# Comparing minibinder variants against a HAD family phosphatase

The target is a HAD family phosphatase.

Target sequence: MASPSTDSVQTPLHDDPRDGDSTRSEAHRLQAVLWDMDGTIVDTEPFWIRAEKELVEAHGGTWTPEQALELVGQALQYSATQLQRAGVRLGVQDIIDQLTEQVAAQVRTGAPWRPGARELLAALNEEGIPCALVTMSEPLLAGAVADQLPEGTFSHLVTGDRVRHGKPDPEAYQLGFDLLSMDHPGLSKDRVLAIEDSLPGVTSALAAGVVTLAVPHIGTLPPDARRTDWDTLVGRTPAHLAGLLPAGVRPDAVARHR

Starting minibinder: SGEELAQLRKFAQQLVERYQMISYKFRPPTEEGFDDLDRYEEQAKTLIARLESFYENNPLDEEQRDEAEFLIRRSKKLLKNIQKLQRQR

This is the structural model for those sequences.
Amino acid sequence: MASPSTDSVQTPLHDDPRDGDSTRSEAHRLQAVLWDMDGTIVDTEPFWIRAEKELVEAHGGTWTPEQALELVGQALQYSATQLQRAGVRLGVQDIIDQLTEQVAAQVRTGAPWRPGARELLAALNEEGIPCALVTMSEPLLAGAVADQLPEGTFSHLVTGDRVRHGKPDPEAYQLGFDLLSMDHPGLSKDRVLAIEDSLPGVTSALAAGVVTLAVPHIGTLPPDARRTDWDTLVGRTPAHLAGLLPAGVRPDAVARHR
Amino acid sequence: SGEELAQLRKFAQQLVERYQMISYKFRPPTEEGFDDLDRYEEQAKTLIARLESFYENNPLDEEQRDEAEFLIRRSKKLLKNIQKLQRQR
């Protein structure tokens, strides 16, 4: 009954000609990847912390590491209100703009890549698997990161200004999926994977109905059987990502009766 | 109408994408880039005018009104960002 060939010829070995055909690709084919940016591709938190401290100090206040830690993973609007409470005499949007400009300037001197992210992006590109960036960050920062990757790495940039509701709302991931669907007819939510590091981000991706991989960066995430968690992207390949997709089970009565 | 809102949404998304392709360059735009920004500025003004007319002249449910207001705000911010880049010329 058990088929030994299915165990021994698993598809992660691209140089094995026996596992690379279109039949298997239809059932488990990775069609696209939606990438979170901050905490997933780049570790920009130290740059945000520095920008916050410098802004508060320019307004005569003090900004402790404990206060900075409380902002990790929070929406920029919330962070701006906390900086106002610490003495920054600017409107919320002006604070966001100044922080973003400072972080983008730091990123342009050399993006603080998370290990394994660039290698996996390059491998996806080599296999022709489209990617989109899905971030709550402003276009200036998203652009500073994307410009340091090969041209065409992302087909689309979904930045925070493009959505009415930020993560954990599904809107950003839904928009990323829709944009890629315009380029690639026939995308299915169960063949598209999101990579995230944060609770609001994984909540957003799950709510959008895409397959969700968490690679937590700061702290831990509550366990959730609806997603996969990895410790790292180092050594991961497109085949590893494809292995996270649900099996191509027909929606009729087959699985329920068999 | 919901069909007109969908068309305006698409116009807005396309314009943001065009602007993003220029704006994340790490240096001032080229002369071709500035010519493109001039076109994008005119498109943003057109989009804002069409969104404001649509908003004022149509019976909108709450969801349509919220979306139209969002698109107006985003398009006005986009216009400001385009004009900020143009000042580097």

All structures and outcomes here are computed predictions, not experimental measurements.

## 1. Phe26→Arg

Phe26 sits in a binder loop and makes no lasting contact with the target. Replacing it with arginine is expected to hurt greatly, so the starting design remains the parent, the best so far. The variant cannot be placed reliably on the target. Lost contacts do not explain this, though the aromatic ring may support the binder's own fold.

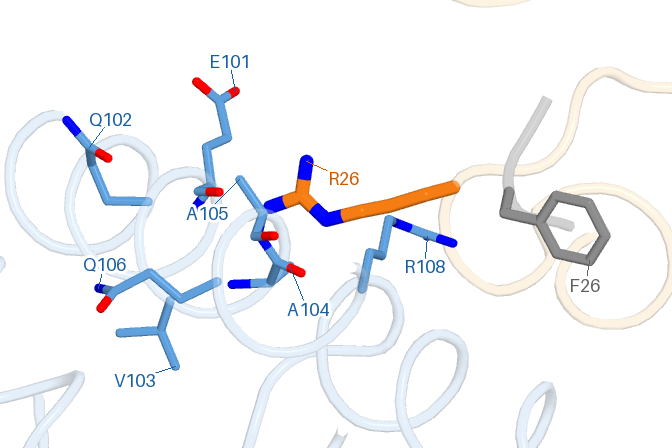
Phe26→Arg laid onto the parent's pose, with the old side chain gray, the new one orange and target residues, including Glu101 and Arg108, blue. These views use one predicted model apiece and draw its polar contacts as dashes; a bond that most other predictions lack is treated as absent in the text.

## 2. Lys77→Leu

Lys77, on the binder's third helix, forms salt bridges with target Asp97 and Glu138. The leucine design is far inferior by the score and is dropped. Its binding geometry is uncertain, but a hydrocarbon side chain cannot pair with carboxylates, which is a plausible cause.

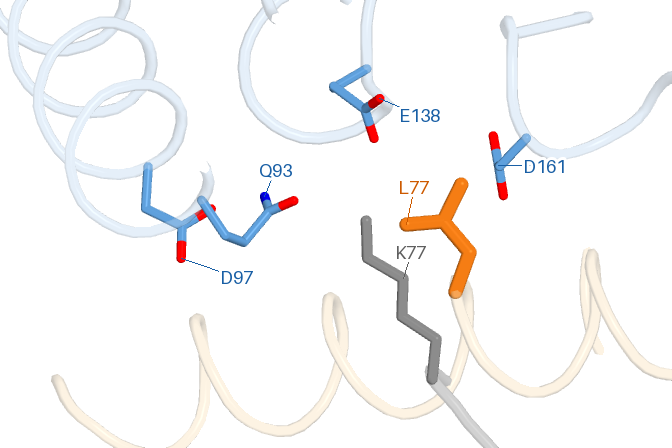
Lys77→Leu with target Gln93, Asp97, Glu138 and Asp161.

## 3. Asp66→Ala

Also on helix 3, Asp66 only grazes target Arg164. Alanine here is expected to hurt, and the parent stands. No dependable model of the complex emerges. Opposite charges attract even without close contact, so the aspartate may contribute more than its light touch suggests.

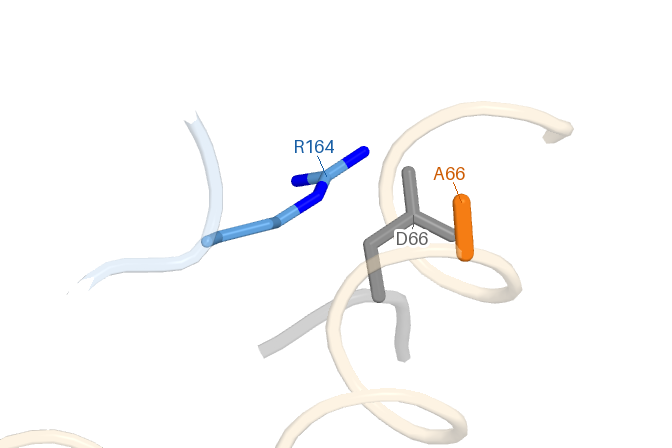
Asp66→Ala with target Arg164.

## 4. Lys84→Tyr

Near the end of helix 3, Lys84 makes a salt bridge with target Glu101. By the score, tyrosine is far inferior, so lysine stays. Where this variant sits on the target is unclear. A bulky neutral ring is probably a poor substitute for a flexible positive partner to the glutamate.

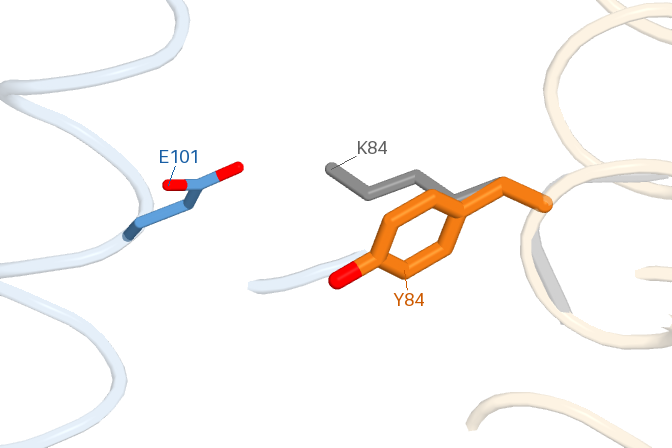
Lys84→Tyr laid onto the parent's pose, with target Glu101.

## 5. Arg74→Gln

Arg74, in the middle of helix 3, rests against target Asp161 and hydrogen-bonds to the backbone of target Arg162. The mutation is expected to help greatly, and this design becomes the parent.

Gln74 hydrogen-bonds to the backbone of Asp161 instead. A neutral amide can bond to backbone without bringing another positive charge near the target's Arg162 and Arg164, which may account for the gain.

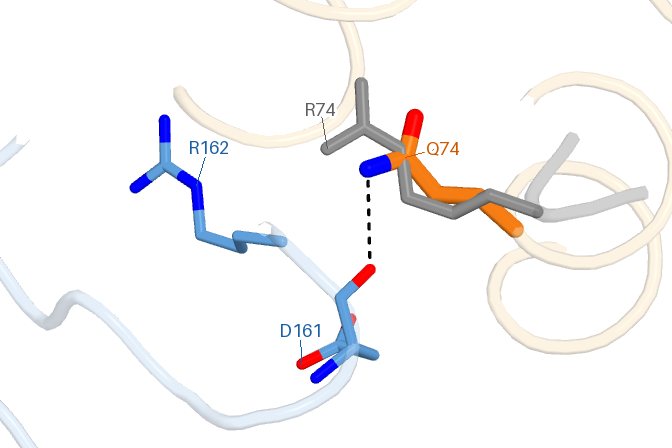
Arg74→Gln with target Asp161 and Arg162.

## 6. Ser75→Ala

The next residue of helix 3, Ser75, has no consistent partner on the target. Alanine leaves the score essentially unchanged and is not adopted. It also stays clear of the target, so either small side chain seems acceptable.

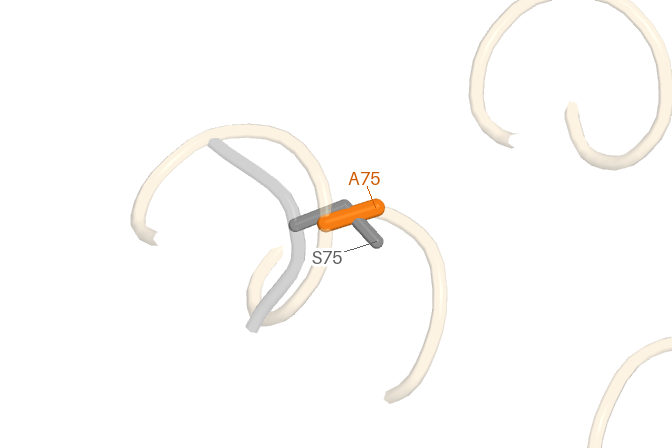
Ser75→Ala, with no target residue near enough to draw.

## 7. Glu17→Ser

On the binder's first helix, Glu17 hydrogen-bonds to target His156 and forms a salt bridge with target Arg162. Serine is far superior by the score, giving a new parent that carries both Ser17 and Gln74.

Ser17 hydrogen-bonds to both target residues and nestles against His156. Nearby, binder Gln13 gains backbone-involving hydrogen bonds with target Arg162, and binder Lys10 meets target Met182. In exchange, binder Gln20 and Gln74 lose their bonds to the backbone of target Leu157 and Asp161, respectively, and binder Lys84 loses its bridge to target Glu101. The short side chain probably lets helix 1 settle closer, outweighing these losses.

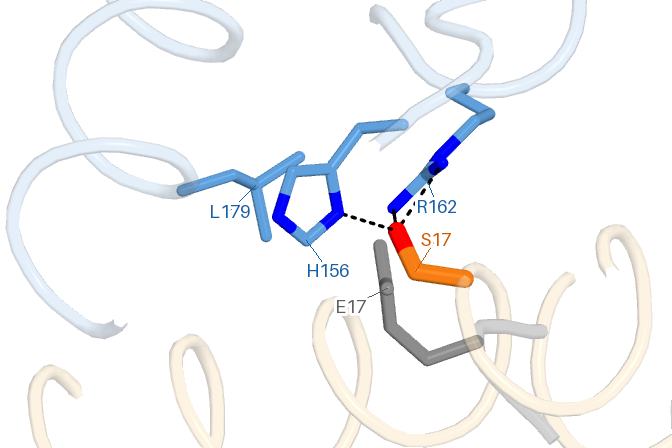
Glu17→Ser with target His156, Arg162 and Leu179.

## 8. Gln20→Asn

One turn along helix 1, Gln20 hydrogen-bonds to target Thr159 and Arg162. Shortening it to asparagine is expected to hurt severely, so glutamine is retained. Asn20 merely brushes target Leu157 and Arg162. It has the same amide group, but with one less methylene it apparently cannot reach its partners.

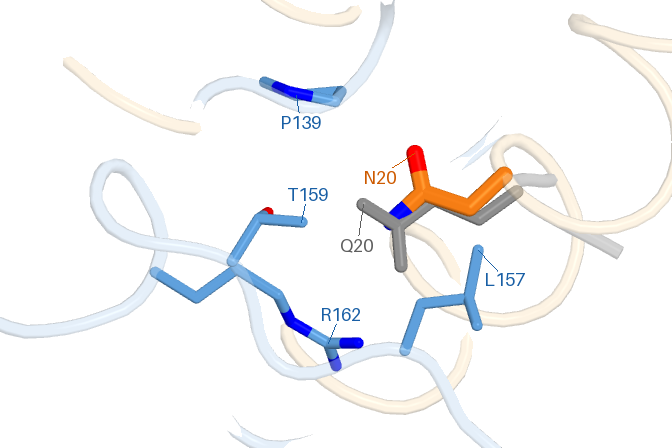
Gln20→Asn with target Pro139, Leu157, Thr159 and Arg162.

## 9. Arg27→His

Arg27, in the loop after helix 1, lies near another positive charge, target Arg108. The histidine design scores about level with the parent, which is kept. His27 hydrogen-bonds to target Asp147, but binder Tyr24 loses its packing against target Leu157. That loss may cancel the benefit of a new bond and less repulsion.

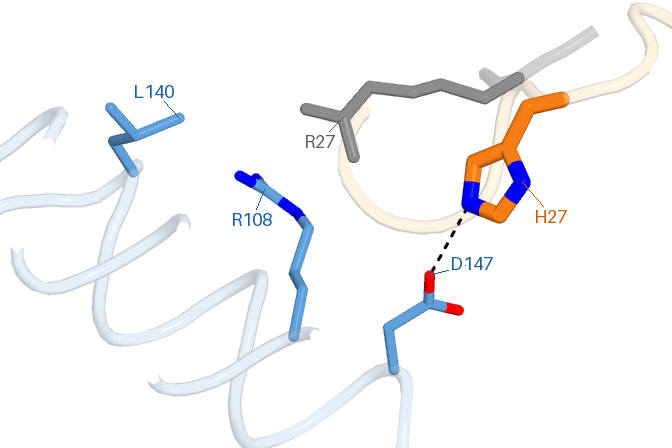
Arg27→His with target Arg108, Leu140 and Asp147.

## 10. Glu63→Asp

Early in helix 3, Glu63 forms a salt bridge with target Arg164. Aspartate is expected to make little difference and is not carried forward. Asp63 preserves the bridge, perhaps because the flexible arginine can accommodate an acid of either length.

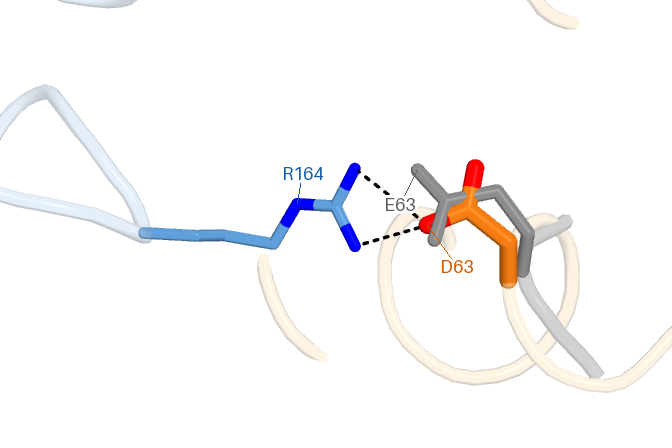
Glu63→Asp with target Arg164.

## 11. Ser17→His

The parent's Ser17 lies against target His156 and hydrogen-bonds to it and to Arg162. With histidine here, the design is far inferior by the score and is set aside.

His17 makes only glancing contact with target Ser155 and His156, and the binder shifts. Its Lys10 and Gln14 leave target Met182, and its Gln13 loses a bond to the backbone of target Arg162. Some earlier contacts return: binder Gln20 and Gln74 bond to the target backbone, and binder Lys77 bridges to target Glu138. The ring seems too large for the arrangement that serine allows.

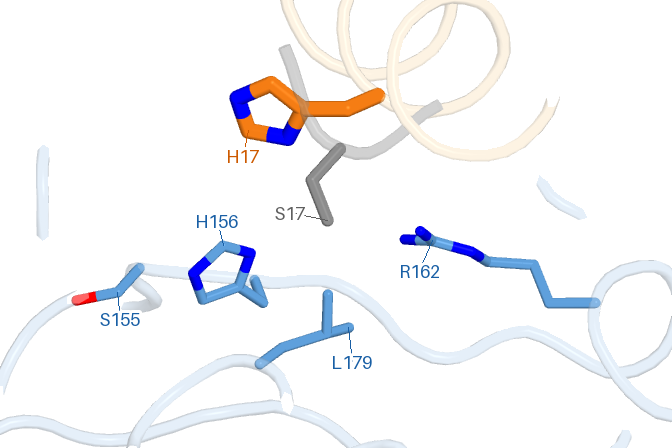
Ser17→His with target Ser155, His156, Arg162 and Leu179.

## 12. Ser17→Asp

Here a carboxylate replaces the helix 1 hydroxyl that bonds to target His156 and Arg162. This mutation is expected to hurt, and serine stays.

Asp17 keeps the hydrogen bond to His156, forms a salt bridge with Arg162, and touches both along with target Leu179. These contacts look favorable and do not explain the result. One possibility is that stripping water from a charged group in this tight spot costs more than the bridge repays.

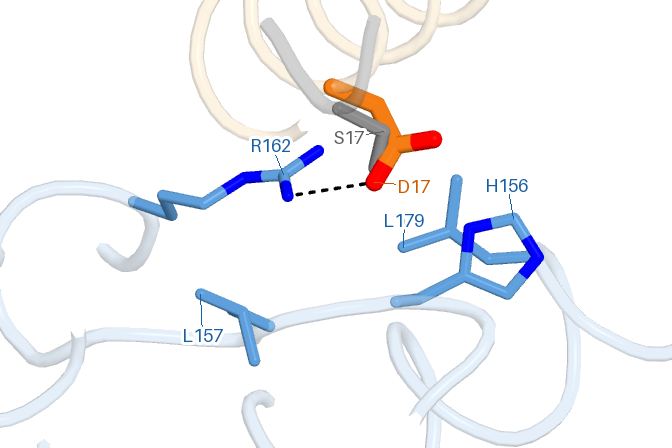
Ser17→Asp with target His156, Leu157, Arg162 and Leu179.

## 13. Glu67→Gln

Glu67 on helix 3 lies alongside target Arg164. The score hardly moves with glutamine, so the parent is unchanged. Gln67 keeps that packing, and a salt bridge appears between binder Arg9 and target Asp178 without clear benefit. Shape may matter more than charge at position 67.

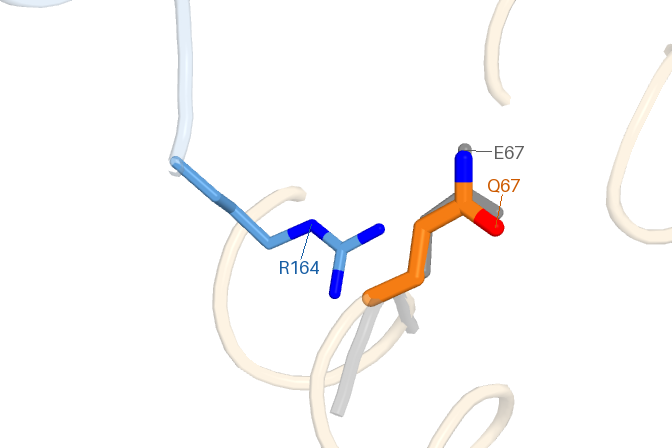
Glu67→Gln with target Arg164.

## 14. Ser17→Leu

This design puts a branched hydrophobic side chain on helix 1 where serine hydrogen-bonds to target His156 and Arg162. Leucine is expected to hurt greatly and is not kept. The prediction gives no trustworthy placement for the binder. Added bulk and the loss of hydrogen bonding are likely causes, consistent with serine outscoring every larger residue tried here.

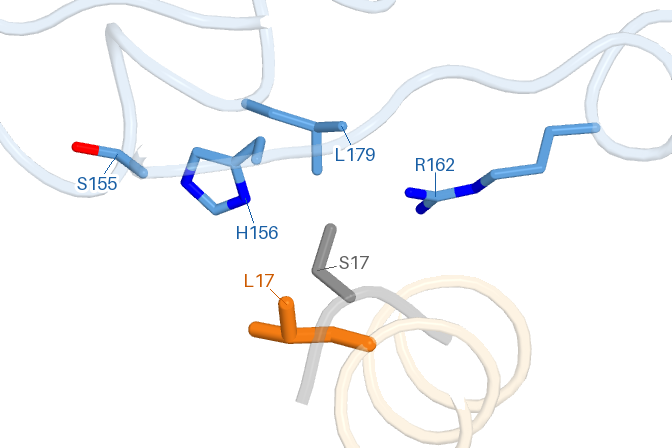
Ser17→Leu with target Ser155, His156, Arg162 and Leu179.

## What the predictions favor

The best design overall is Glu17→Ser + Arg74→Gln, far superior to the start by the score.

Final sequence: SGEELAQLRKFAQQLVSRYQMISYKFRPPTEEGFDDLDRYEEQAKTLIARLESFYENNPLDEEQRDEAEFLIRQSKKLLKNIQKLQRQR

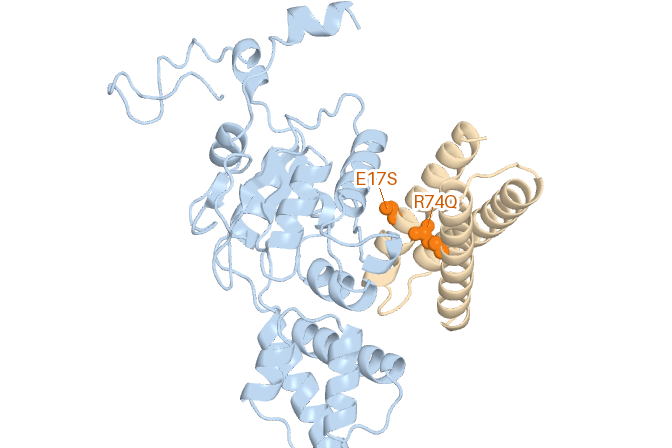
The final complex, with the target pale blue, the binder pale orange and the side chains of Ser17 and Gln74 as orange spheres.

In this confidently modelled complex, helix 1 carries much of the interface. The predictions favor a small, neutral hydrogen-bonding residue at binder position 17, facing target His156 and Arg162, and glutamine's reach at position 20, facing Thr159 and Arg162. Binder Gln13 and Val16 also engage Arg162. On either side, binder Lys10 and Gln14 cover target Met182, binder Met21 and Tyr24 cover target Leu157, and binder Lys25 pairs with target Glu151, though these supporting positions are untested.

On helix 3, binder Glu63, Asp66, Glu67 and Phe70 gather around target Arg164. Either acid serves at 63, aspartate is preferred to alanine at 66, and 67 tolerates an amide. At 74, glutamine is favored over arginine, although its hydrogen bond is absent from the final model.

The predictions argue against bulk or negative charge at 17, a shorter amide at 20 and arginine at 26. They also favor keeping binder Lys77 and Lys84, but that evidence comes from the starting design, and neither salt bridge persists in the final interface.